# Mutations in an antibody Fv directed at the TrkA RCK C-terminal domain

The target was the RCK C-terminal domain of the Trk system potassium uptake protein TrkA homolog from Methanocaldococcus jannaschii.

Target sequence: LDLAIVGRGEAEILEFIIPEKAKVVNKKIKELGRPQDYLIIAIYDGDELKIPSGDTELKSGDRVLVLVKKDAADAIRKMFLE

Starting Fv, with its heavy chain (HC) and light chain (LC) each numbered sequentially: VH: QVQLVQSGAEVKKPGASVKVSCKASGYDFRLYFIHWVRQAPGQGLEWMGRILALVNFIKYAPRLQDRVTMTRDTSTSTVYMELSSLRSEDTAVYYCARPGNKNKYYWGQGTTVTVSS VL: DVVMTQSPLSLPVTLGQPASISCKSSQSLLVSDGGNLLNWFQQRPGQSPRRLIYWGSGQKSGVPDRFSGSGSGTDFTLKISRVEAEDVGVYYCMQEGVVPDTFGQGTRLEIK

Nothing was measured experimentally; all structures and binding effects were predicted by computation.

## HC L54Y

HC L54, in CDR-H2, only grazed target L1 and I41. Replacing it with tyrosine was predicted to diminish binding greatly, and leucine was kept. The variant could not be placed reliably on the target, so its contacts were uncertain. The site may have lacked room for an aromatic ring.

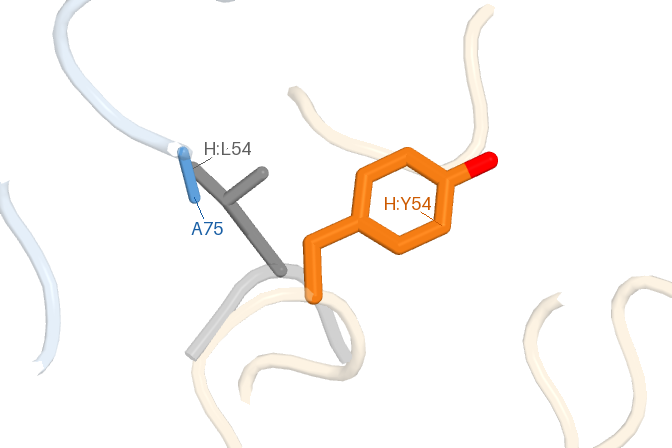
HC L54Y with target A75, the old binder overlaid on the new pose; close-ups show the old side chain in gray, the new in orange and target residues in blue. The close-ups each come from a single predicted structure, whose polar contacts are dashed; only those that persist from model to model count as bonds in the text.

## LC E96N

LC E96, in CDR-L3, formed a salt bridge and a backbone hydrogen bond with target R63, while lying near the negatively charged target D47. Asparagine was predicted to boost binding and entered the working design. It kept the hydrogen bond but gave up the salt bridge, and LC V31 lost a backbone bond to target E20. Relief of the repulsion from target D47 probably outweighed these losses.

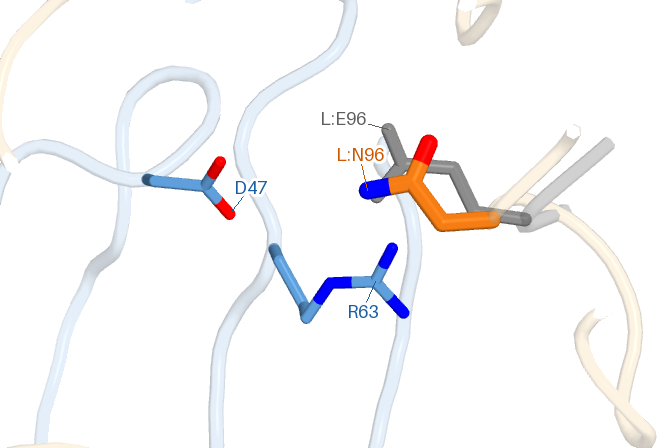
LC E96N with target D47 and R63.

## LC L37F

LC L37, in CDR-L1, rested against target I17. Phenylalanine here was expected to hurt, so leucine stayed. The ring still met that isoleucine, but LC V31, S32 and W55 lost their packing against target I17, S60 and G61, respectively. Although other contacts formed, the extra bulk may have unsettled its neighbours in this background.

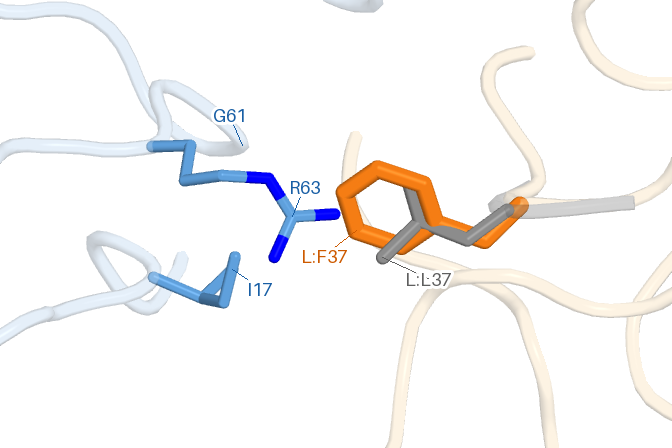
LC L37F with target I17, G61 and R63.

## LC V31I

LC V31, in CDR-L1, lay against target I17 and G61. Predicted binding was essentially unchanged with isoleucine, which was not adopted. It preserved both contacts, reached target P19 and formed a backbone hydrogen bond with target E20. Isoleucine branches at the beta carbon as valine does, which may explain the tolerance.

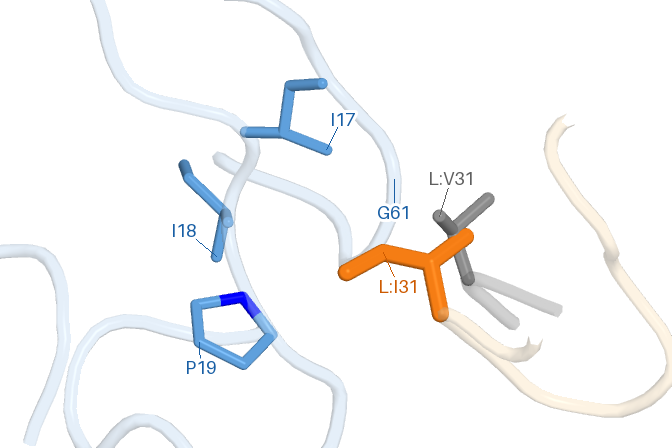
LC V31I with target I17, I18, P19 and G61.

## LC G56V

LC G56, in CDR-L2, had no consistent contact with the target. Valine was expected neither to help nor to hurt, and glycine remained. The added side chain found no lasting partner either, a likely reason for its lack of effect. New backbone hydrogen bonds from LC V31 and D33 to target E20 brought no evident benefit.

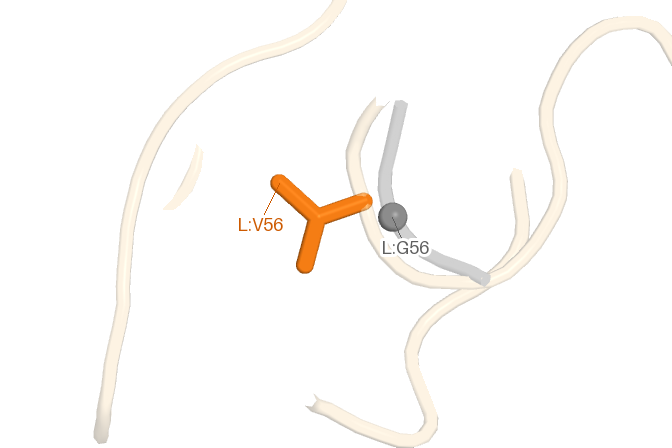
LC G56V, with no target residue near enough to be drawn.

## LC D33P

LC D33, in CDR-L1, made only slight contact with target E20. The mutation to proline was predicted to boost binding and joined LC E96N in the working design. Proline packed against the glutamate. The gain plausibly came from removing a negative charge beside an acidic residue, and perhaps from stiffening the loop, since the proline ring restricts backbone rotation.

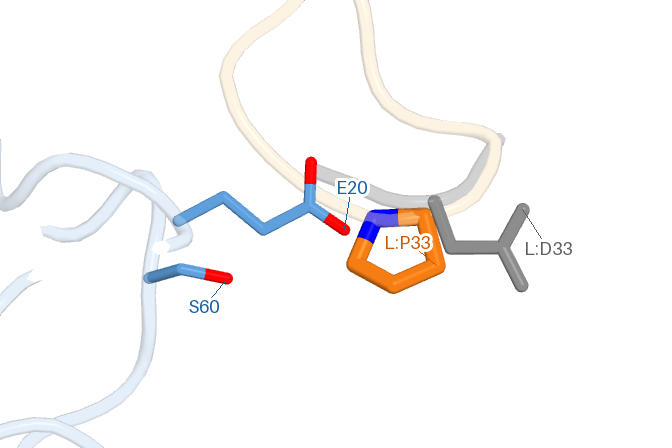
LC D33P with target E20 and S60.

## LC N96V

LC N96 held target R63 through a backbone hydrogen bond. Exchanging it for valine was expected to hurt, and asparagine was retained. The bond survived, although HC V55 and N101 lost packing against target I41 and E48, respectively. A branched, nonpolar side chain probably suited the charged surroundings of target D47 and R63 less well than a neutral amide.

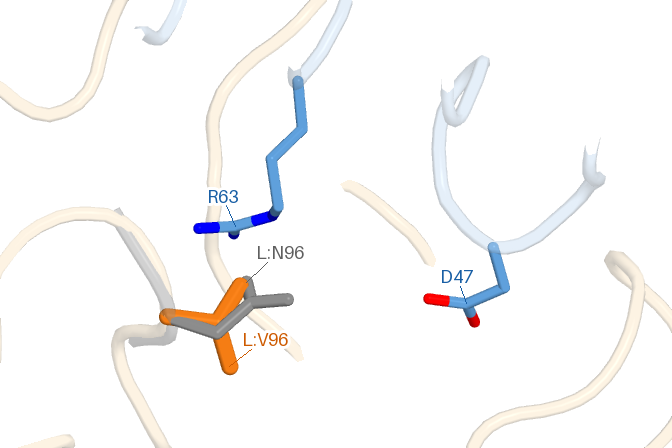
LC N96V with target D47 and R63.

## LC L37F

With LC P33 now present, LC L37, still against target I17, was again changed to phenylalanine. This variant was predicted to bind about as well as the working design and was set aside. The ring maintained the contact, while LC V31 again lost its own with target I17. That loss alone therefore could not explain the earlier penalty.

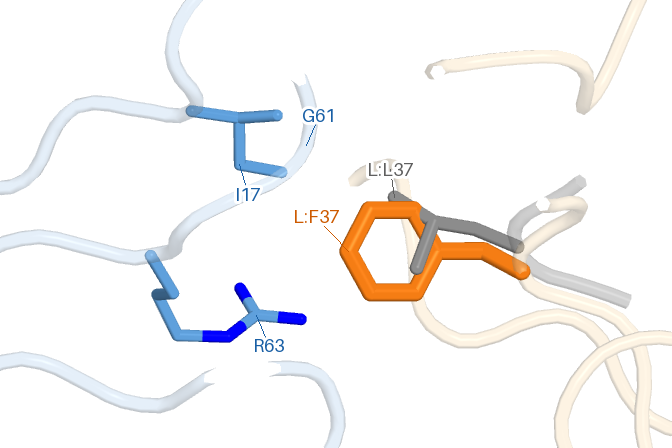
LC L37F beside target I17, G61 and R63.

## LC V31L

LC V31 now touched target I17 and G61 and shared a backbone hydrogen bond with the latter. Leucine was predicted to diminish binding sharply, so valine stayed. Leucine added contact with target P19, the backbone bond moved to target E20, and HC V55 and N101 lost packing. The tolerated isoleucine had made the same local contacts in an earlier background, suggesting that beta branching mattered more than reach.

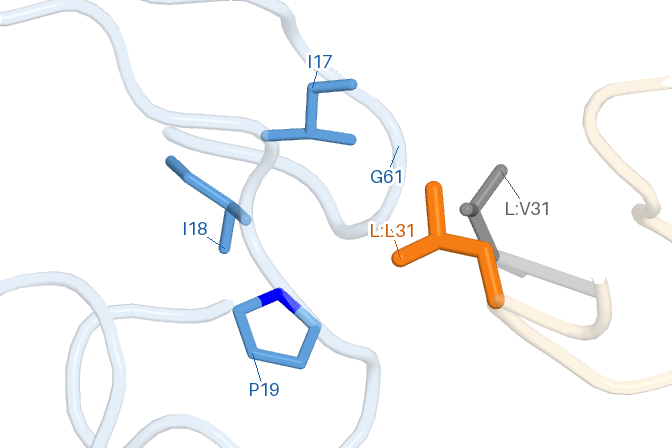
LC V31L with target I17, I18, P19 and G61.

## LC L30N

LC L30, in CDR-L1, did not engage the target consistently. No appreciable change in binding was predicted for asparagine, and the mutation was dropped. The amide merely brushed target E20, suggesting that this position contributed little directly to the interface.

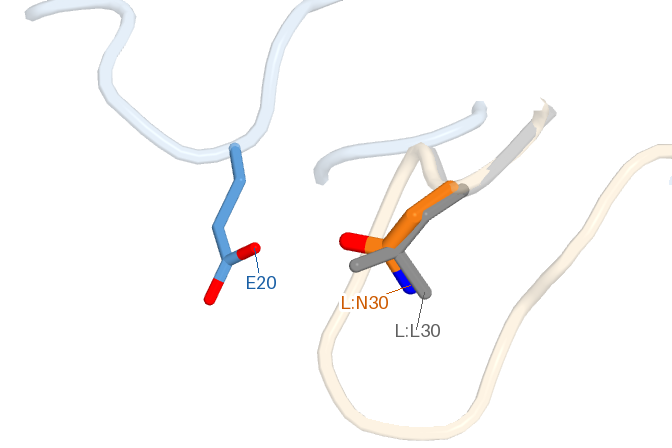
LC L30N with target E20.

## HC R50Y

HC R50, in CDR-H2, formed a salt bridge with target E15 while sitting near the positively charged target R63. Tyrosine was predicted to diminish binding and was not carried forward. It offered target E15 a hydrogen bond in place of the ion pair. Here the salt bridge was apparently worth more than relief from the neighbouring like charge.

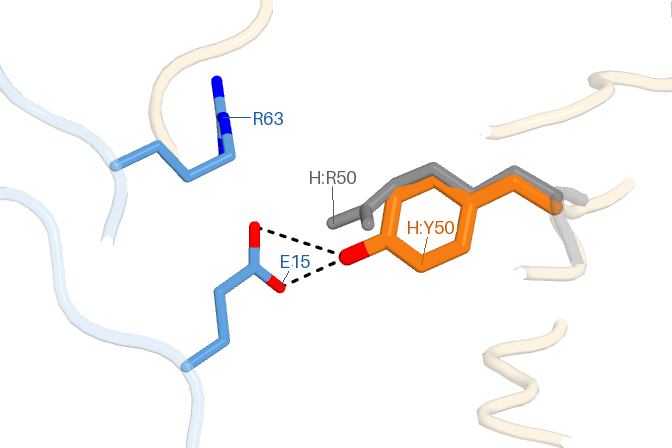
HC R50Y with target E15 and R63.

## LC V31H

LC V31, which contacted target I17 and G61, was next replaced with histidine. The mutation was expected to hurt, leaving valine in place. Histidine kept both contacts, but the backbone bond shifted from target G61 to E20. The contacts alone did not explain the result, although it fitted a preference for a beta-branched, nonpolar residue.

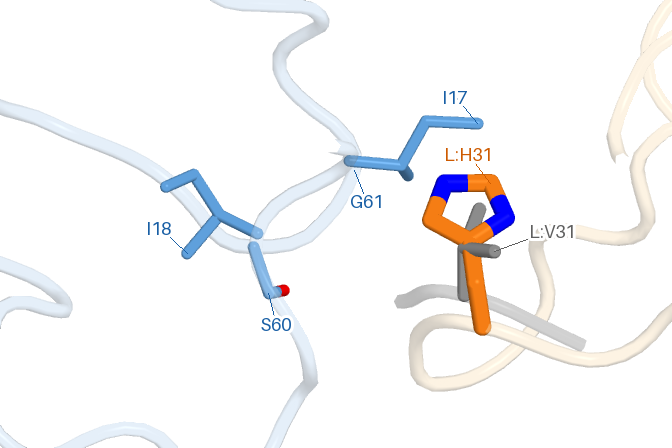
LC V31H with target I17, I18, S60 and G61.

## LC G35I

LC G35, in CDR-L1, had no regular partner on the target. Isoleucine was predicted to boost binding slightly and was added to the working design. It only skimmed target S60 and G61, so the benefit may have been indirect. LC S32 traded packing against target S60 for a hydrogen bond to it and packed against target E20. HC F33 regained contact with target L65, while LC V31 released target G61.

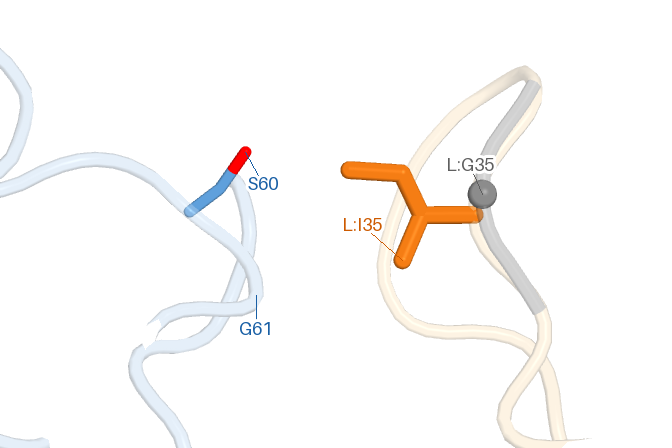
LC G35I with target S60 and G61.

## LC L37F

In the background containing LC I35, phenylalanine once more replaced LC L37 at its contact with target I17. It was expected to make little difference, and leucine was kept. The ring reached target G61 as well as I17, and HC K102 gained a backbone hydrogen bond with target G46. Leucine apparently already supplied the useful hydrophobic contact.

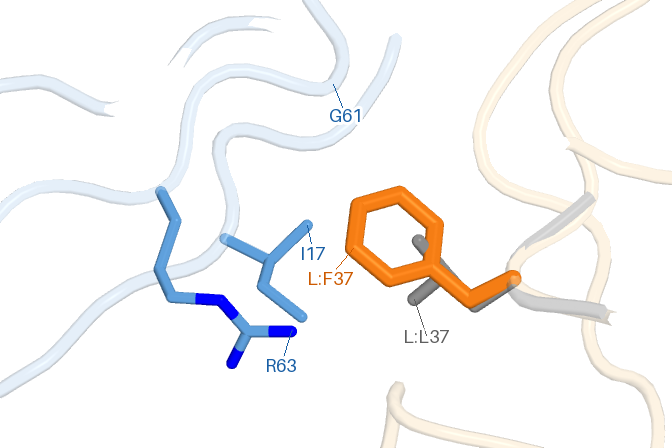
LC L37F shown with target I17, G61 and R63.

## LC G97L

LC G97, in CDR-L3, lay just within reach of target I17. Leucine left predicted binding about level and was not adopted. It packed against that isoleucine, and HC R50 gained a salt bridge with target D2. The cost of replacing a flexible glycine may have offset these additions.

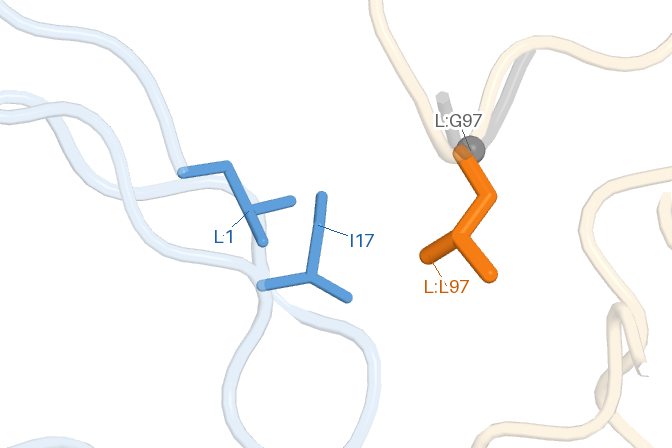
LC G97L with target L1 and I17.

## HC G100N

HC G100, in CDR-H3, lightly contacted target G46, D47 and E48. Asparagine was predicted to diminish binding, so glycine remained. The new residue grazed only the first two, and neighbouring HC N101 lost its packing against target E48. Glycine may have allowed a loop shape that a side chain disturbed.

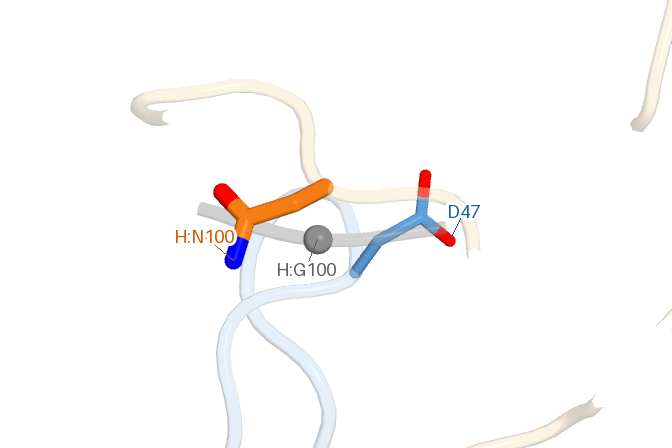
HC G100N with target D47.

## HC L31F

HC L31, in CDR-H1, packed against target L49 and made a backbone hydrogen bond to target Y44. Phenylalanine was expected to hurt, though with some doubt, and was not retained. It preserved both interactions and reached target I51, but HC F33 and N101 lost packing against target L65 and E48, respectively. Accommodating the ring may have shifted the heavy-chain loops.

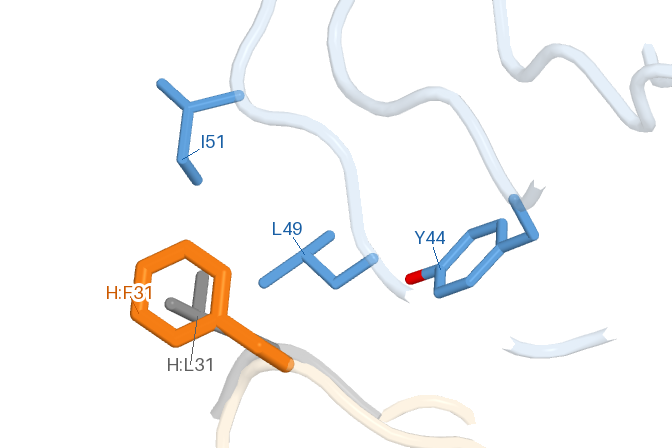
HC L31F with target Y44, L49 and I51.

## The final design and the target's preferences

The best design overall carried LC D33P/G35I/E96N. It was predicted to bind far better than the starting Fv, and its interface was modelled with confidence.

Final sequence: VH: QVQLVQSGAEVKKPGASVKVSCKASGYDFRLYFIHWVRQAPGQGLEWMGRILALVNFIKYAPRLQDRVTMTRDTSTSTVYMELSSLRSEDTAVYYCARPGNKNKYYWGQGTTVTVSS VL: DVVMTQSPLSLPVTLGQPASISCKSSQSLLVSPGINLLNWFQQRPGQSPRRLIYWGSGQKSGVPDRFSGSGSGTDFTLKISRVEAEDVGVYYCMQNGVVPDTFGQGTRLEIK

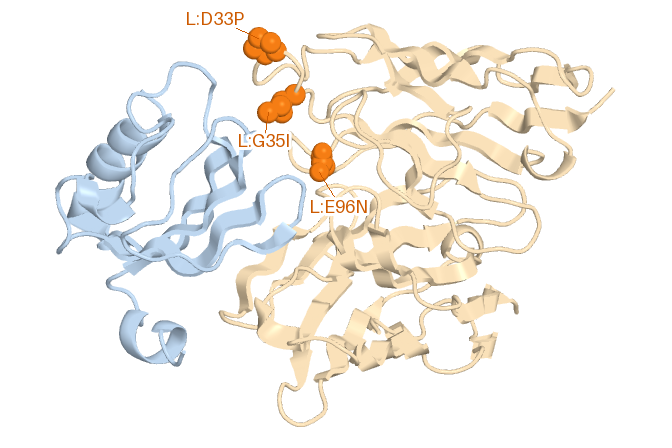
The whole final complex, with the target in pale blue, the binder in pale orange and side chains that differ from the start as orange spheres.

The predictions favored a broad hydrophobic footprint on the target's strands. HC L31 and Y32 covered target L49, HC F33 met target Y44 and L65, and HC V55 and F57 converged on target I13. LC V31 and L37 shared target I17. Salt bridges from HC R50 to target E15 and from framework residue LC R51 to target D47 complemented this packing, although only the first was probed by mutation.

Near the acidic target residues E20 and D47, the predictions favored replacing the binder's own acids, with proline at LC 33 and a neutral, polar asparagine at LC 96. They also favored a beta-branched aliphatic residue at LC 31, arginine at HC 50, glycine at HC 100 and, modestly, isoleucine at LC 35. They disfavored leucine or histidine at LC 31, valine at LC 96, tyrosine at HC 54 and probably phenylalanine at HC 31, while phenylalanine at LC 37 never helped. Compatible charge and shape appeared to matter more for predicted binding than additional contacts from larger side chains.